# Fitting a minibinder to a Streptomyces anti-anti-sigma factor

The surface this binder covers is a patch of helices, rich in leucine, methionine, serine and threonine, together with a proline-rich loop near the end of the chain. It belongs to an anti-anti-sigma factor from an unclassified Streptomyces, and the sequence may represent one domain.

Target: MTDAPPARILRLSSTLIGPDALKITVRGELDVDSAPEFQDAVAEQLTAHAGLRSLHVDCGGLALCDSMGLSALLMVHRRTSTLGVRLHLEERPPALDRLLTVTGTLEHLTAPPVPPRLPLH

Starting binder, 88 residues: HRFRKGMSEEELLRAILEYFKRVDIRIMRRMLRRVKEAGSKEARELFEEFVEAMEKAKSLDESDRIFSEFVPKAVELIEEAEREEAEQ

The binder meets the target through its opening loop and its first and third helices. All structures and binding outcomes here are computed predictions, and none has been measured. Each mutant is compared with its parent, the best design up to that point.

## Arg2 to Trp, Pro72 to Thr

Binder Arg2, in the opening loop, makes no lasting contact, while Pro72 in the third helix rests on the target's Ser67 and Met68. The calculation disfavors this mutant.

Trp2 reaches target Pro116 and Leu118. Thr72 hydrogen bonds to Ser67 but leaves Met68, and binder Phe20 slips off target Thr82. The lost packing may outweigh the gains, though neither mutation is tested alone.

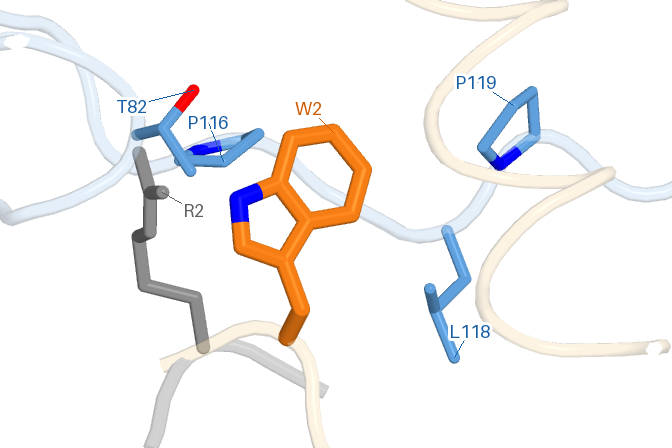
Arg2 to Trp near target Pro116 and Leu118, with the old binder laid onto the new pose: old side chain gray, new one orange, target residues blue. Only one of the repeated predictions is pictured each time, with dashes for its possible hydrogen bonds; some don't hold up in repeat predictions, and the text doesn't count them.

## Arg2 to Phe, Arg30 to Gly

Arg2 changes again, along with first-helix Arg30, which lies against the target's Gly104. The pair is strongly disfavored.

Phe2 only grazes target Leu120, and Gly30 only grazes Thr103. Glycine tends to destabilize helices, which makes it a plausible cause.

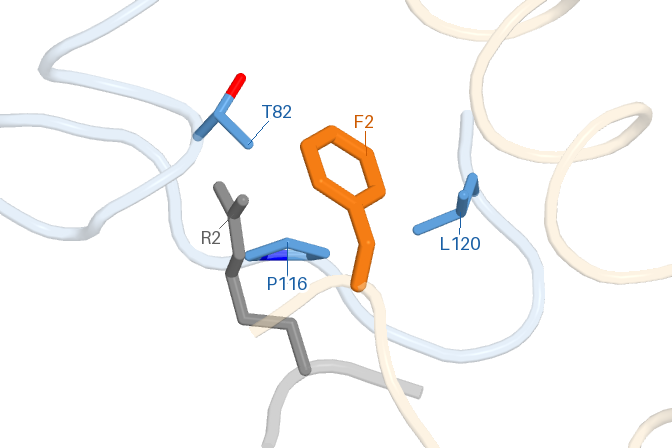
Arg2 to Phe near target Pro116 and Leu120, with the old binder laid onto the new pose.

## Met7 to Tyr

Met7, in the binder's opening loop, touches the target's Leu118. With tyrosine here, the calculation is essentially unmoved.

The ring spreads across target Leu118, Pro119 and Leu120, and the residue hydrogen bonds to the backbone of Leu120 and His121. These extra contacts bring no clear benefit, so the parent stays.

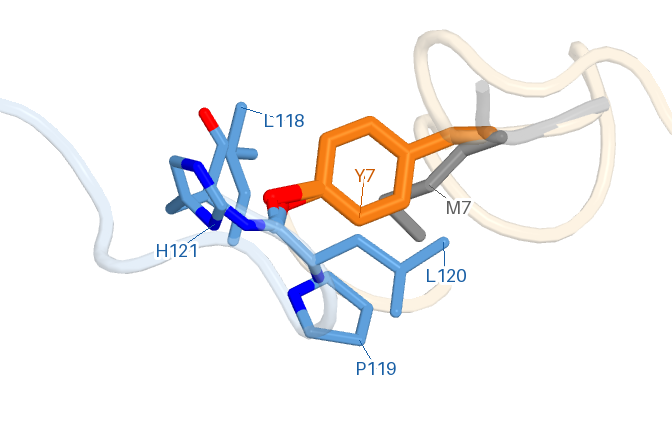
Met7 to Tyr beside target Leu118, Pro119, Leu120 and His121.

## Arg2 to Val, Asp24 to Phe, Asp64 to Ile

Binder Asp24 and Asp64, on the first and third helices, both form salt bridges with the target's Arg78, and Asp64 also touches Met75. They change together with the unengaged Arg2. The calculation heavily disfavors the result.

No reliable binding arrangement emerges. Replacing both carboxylates with hydrophobic groups probably leaves Arg78's charge uncompensated.

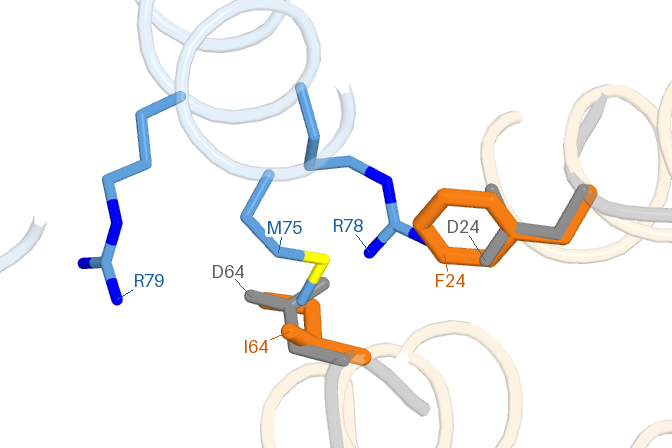
Asp64 to Ile and Asp24 to Phe around target Met75 and Arg78, with the mutant laid onto the parent's pose.

## Arg65 to Phe, Pro72 to Asn, Ile78 to Thr

In the binder's third helix, Arg65 has no regular partner, Pro72 covers target Ser67 and Met68, and Ile78 meets target Thr103. This mutant is strongly disfavored, and its position on the target is uncertain.

Two nonpolar contact residues become polar at once, which may be the cost. Both mutants that replace Pro72 with a polar residue fall behind, although each carries other mutations.

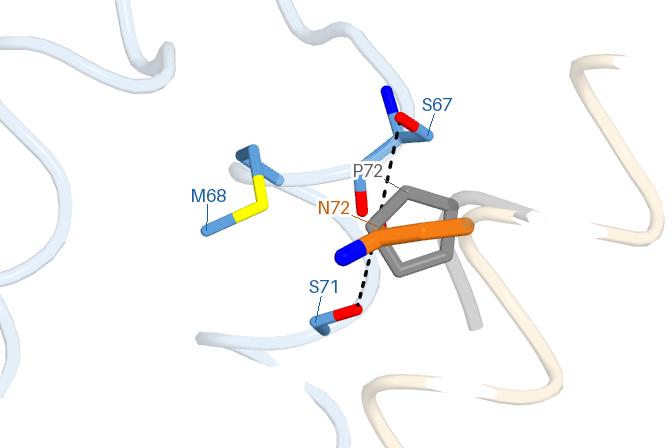
Pro72 to Asn beside target Ser67, Met68 and Ser71.

## Tyr19 to Ile, Ile27 to Glu, Glu82 to Leu

The binder's Tyr19 and Ile27, in the first helix, lean on target Pro116 and His108 respectively. Glu82, in the third, touches target Val102. The calculation disfavors the combination by a wide margin.

Again, the binder cannot be placed with confidence. A charge at the formerly hydrophobic position 27 could be responsible, as could the loss of Tyr19's hydroxyl and reach.

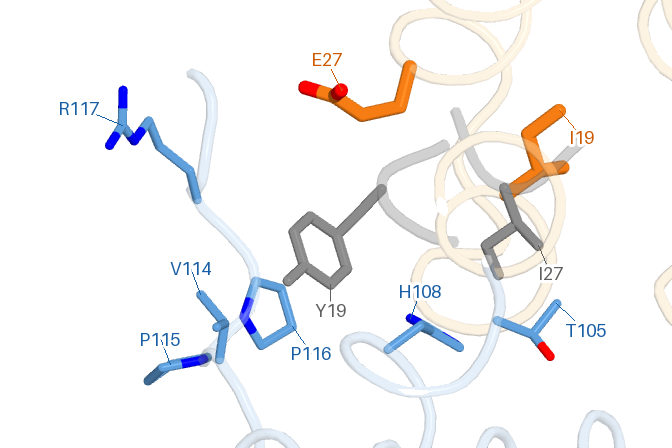
Tyr19 to Ile and Ile27 to Glu near target His108 and Pro116, with the mutant laid onto the parent's pose.

## Arg2 to Leu, Phe20 to Trp, Val71 to Ile

Alongside the free Arg2, two binder contact residues change. Phe20 in the first helix covers target Arg78, Ser81 and Thr82, and Val71 in the third sits against target Leu70, Ser71 and Leu74. The mutant is neither favored nor disfavored.

Leu2 finds target Leu120, Trp20 adds a hydrogen bond to Thr82, and Ile71 keeps valine's neighbors. The larger side chains seem to fit without a net advantage.

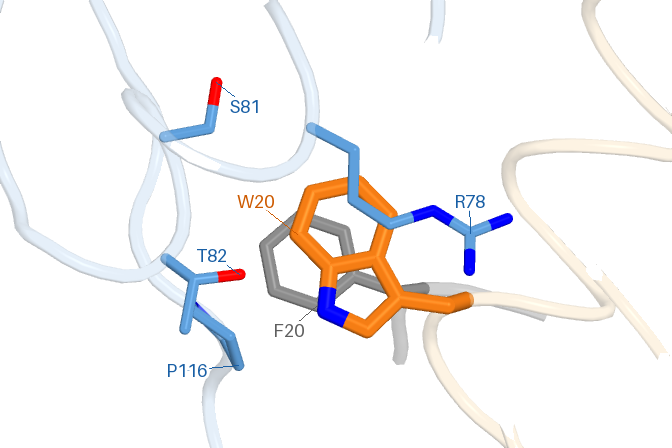
Phe20 to Trp beside target Arg78, Ser81 and Thr82.

## Arg30 to Lys

Binder Arg30, next to the target's Gly104, becomes another long, positive residue. The calculation rates this about level with the parent.

Lys30 keeps that contact and forms a salt bridge with target Glu107. If the pair is exposed, competition from water could explain why it adds so little.

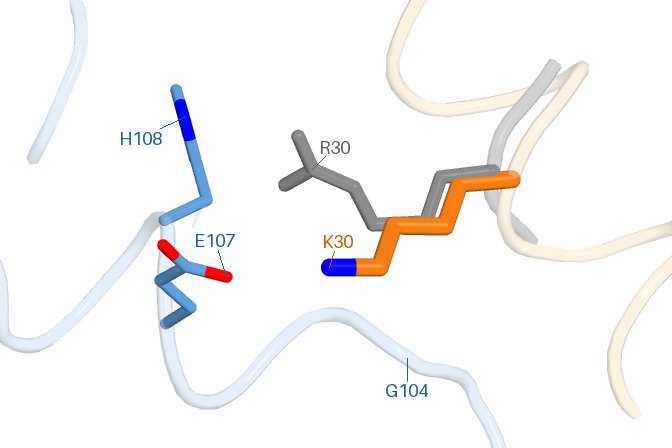
Arg30 to Lys near target Gly104 and Glu107.

## Arg2 to Met, Asp64 to Asn

Arg2 has no partner to lose, whereas binder Asp64 touches target Met75 and pairs with Arg78. This mutant is disfavored by the calculation.

Met2 meets target Leu118, and binder Met7 gains Pro119. Asn64 still touches Met75 and Arg78, but a neutral hydrogen bond replaces the salt bridge. Because asparagine nearly preserves aspartate's shape, the missing charge is the likely explanation.

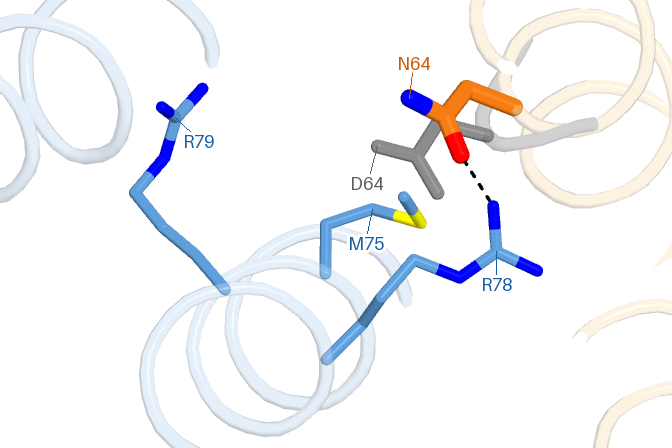
Asp64 to Asn beside target Met75 and Arg78.

## Arg2 to His, Phe3 to His, Val71 to Ala

Beside the unengaged Arg2, binder Phe3 lies on target Pro116 and Leu118. Binder Val71 fills the space by target Leu70, Ser71 and Leu74. The calculation comes down firmly against these mutations.

Neither histidine holds on to the target, and Ala71 merely brushes Ser71. Alanine is probably too short to reach the leucines, though the loop mutations may contribute.

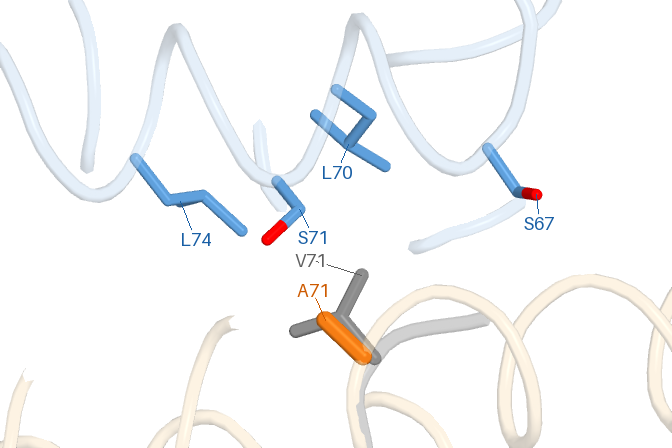
Val71 to Ala facing target Leu70, Ser71 and Leu74.

## Phe3 to Ile, Arg30 to Leu

This mutant replaces the binder's ring on target Pro116 and Leu118 and its arginine beside Gly104. The calculation shows no real preference.

Ile3 loses touch with the target, and Leu30 only skims Thr103, so both original contacts appear dispensable. That points toward Ala71 as the trouble in the previous mutant. It also fits the idea that Gly30 hurts through flexibility, since leucine suits a helix well.

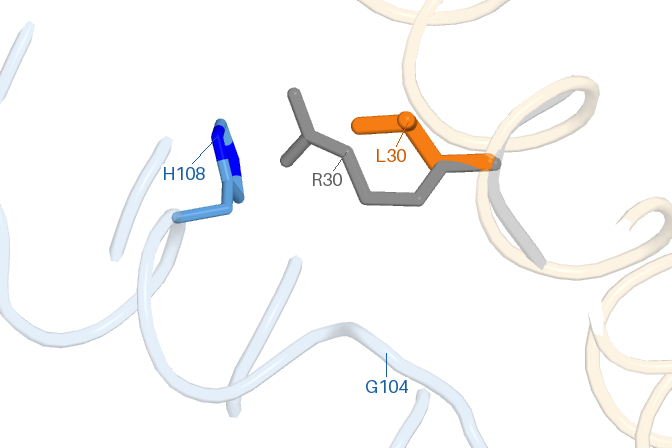
Arg30 to Leu near target Gly104 and His108.

## Phe3 to Tyr, Glu18 to Asp, Phe20 to Asn

Binder Phe3 touches target Pro116 and Leu118, first-helix Glu18 has no consistent contact, and Phe20 spans target Arg78, Ser81 and Thr82. The calculation favors this mutant, and it becomes the parent.

Tyr3 and Asp18 make no persistent contact, and Asn20 retains only Arg78. Binder Met7 picks up target Pro119, while binder Ser63 loses its hydrogen bond to Arg78. These contacts do not explain the gain, and no single mutation can be credited.

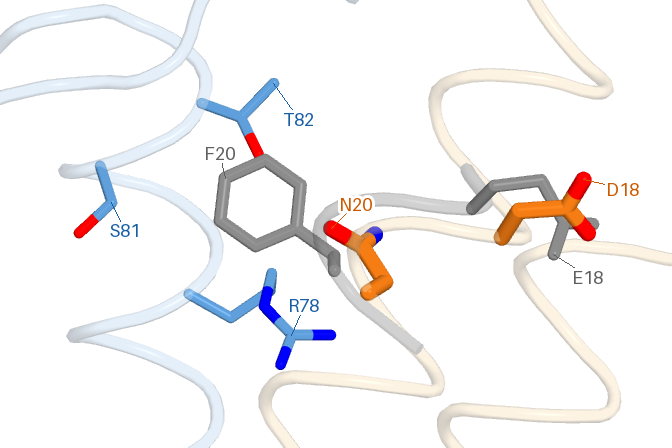
Phe20 to Asn and Glu18 to Asp, with target Arg78, Ser81 and Thr82.

## Met7 to Tyr, Val71 to Ile

In the new parent, Met7 touches target Pro119, and Val71 still faces target Leu70, Ser71 and Leu74. The pair is favored by the calculation, and both mutations carry forward.

Tyr7 covers Leu118 as well as Pro119, Ile71 keeps the same neighbors, and binder Arg34 gains a hydrogen bond to the backbone of target Thr101. Fuller packing may be the reason. Both mutations appeared earlier in neutral mutants, so their value seems to depend on each other or on the surrounding sequence.

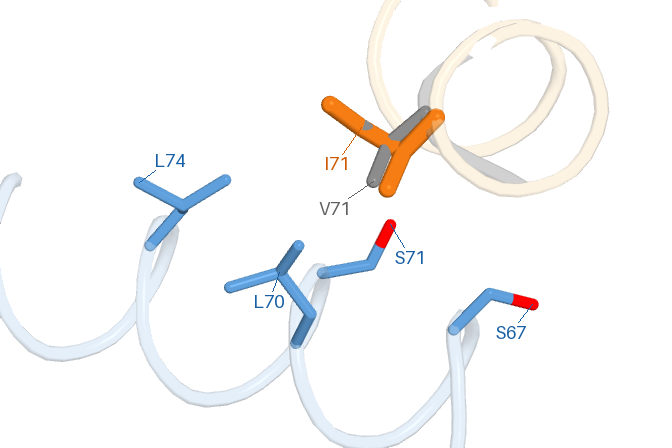
Val71 to Ile against target Leu70, Ser71 and Leu74.

## Tyr19 to Gln

Binder Tyr19 now lies along target Pro115 and Pro116 and hydrogen bonds to the backbone of Val114. The calculation favors glutamine, making this mutant the parent.

Gln19 hydrogen bonds to the backbone of Val114, Pro115 and Arg117 while still touching Pro116. Binder Ile16 also reaches Pro116, although Arg34 lets go of target Thr101, Val102 and Thr103. The gain belongs to this single mutation, probably because a flexible amide can both donate and accept hydrogen bonds along an exposed backbone.

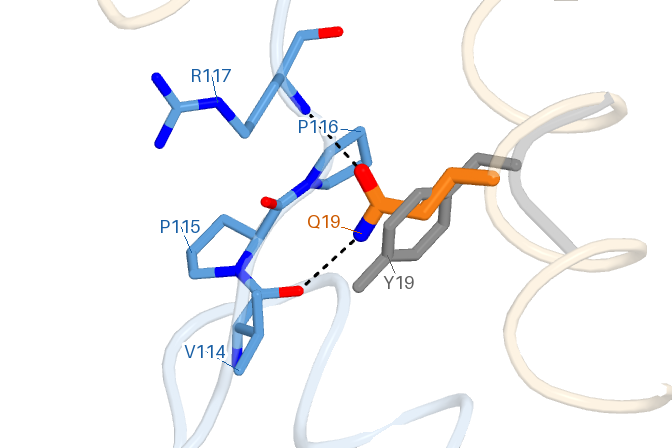
Tyr19 to Gln along target Val114, Pro115, Pro116 and Arg117.

## Gln19 to Tyr, Ile27 to Val, Phe67 to Leu

Binder Gln19 holds the target loop's backbone, Ile27 touches His108, and third-helix Phe67 lies over target Leu74 and Met75. Changing them together is disfavored, so the parent stays.

Tyr19 keeps Pro116 without the backbone bonds, Val27 still reaches His108, and Leu67 makes only glancing contacts. Binder Ser63 regains its hydrogen bond to target Arg78, but binder Ser68 loses one to target Ser71. Undoing the glutamine likely explains part of the drop, and losing the Phe67 ring may add to it.

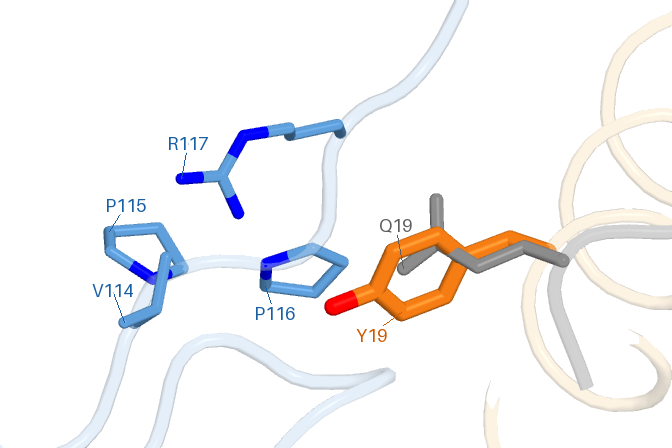
Gln19 to Tyr along target Val114, Pro115, Pro116 and Arg117.

## Tyr3 to Ala

Tyr3, in the binder's opening loop, has no stable contact with the target. Trimming it makes little difference to the calculation.

Ala3 is equally unengaged, suggesting that this side chain contributes little. The parent keeps its tyrosine.

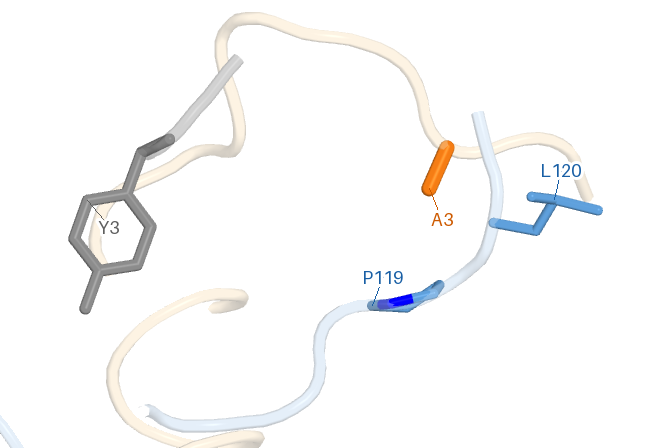
Tyr3 to Ala near target Pro119 and Leu120, with the old binder laid onto the new pose.

## The resulting design

The best design is the Tyr19 to Gln mutant, which also carries Tyr3, Tyr7, Asp18, Asn20 and Ile71. The calculation strongly favors it over the start and predicts its interface with confidence.

Final binder: HRYRKGYSEEELLRAILDQNKRVDIRIMRRMLRRVKEAGSKEARELFEEFVEAMEKAKSLDESDRIFSEFIPKAVELIEEAEREEAEQ

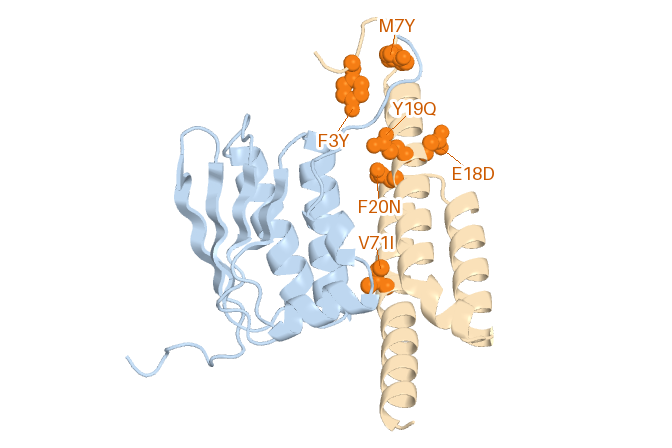
The final complex, with the target pale blue, the binder pale orange and side chains that differ from the start as orange spheres.

## What this target wants

The predictions favor negative charge around the target's Arg78, supplied by binder Asp24 and Asp64. They also favor substantial hydrophobic side chains over target Leu70, Leu74 and Met75, here binder Ile71 and Phe67. Binder Pro72, Ile27 and Ile78 extend the nonpolar contact to target Met68, His108 and Thr103, though their individual importance is less certain.

Along the target's proline-rich loop, the clearest preference is glutamine at binder position 19 for backbone hydrogen bonds, with Tyr7 covering target Leu118 and Pro119. Binder positions 3, 20 and 30 tolerate some variety, and new contacts from position 2 bring no evident gain.

Judging from mutants with several mutations, the predictions argue against neutralizing the binder's aspartates at 24 and 64, shrinking 67 or 71, making 27, 72 or 78 polar, or putting glycine into the helix at 30.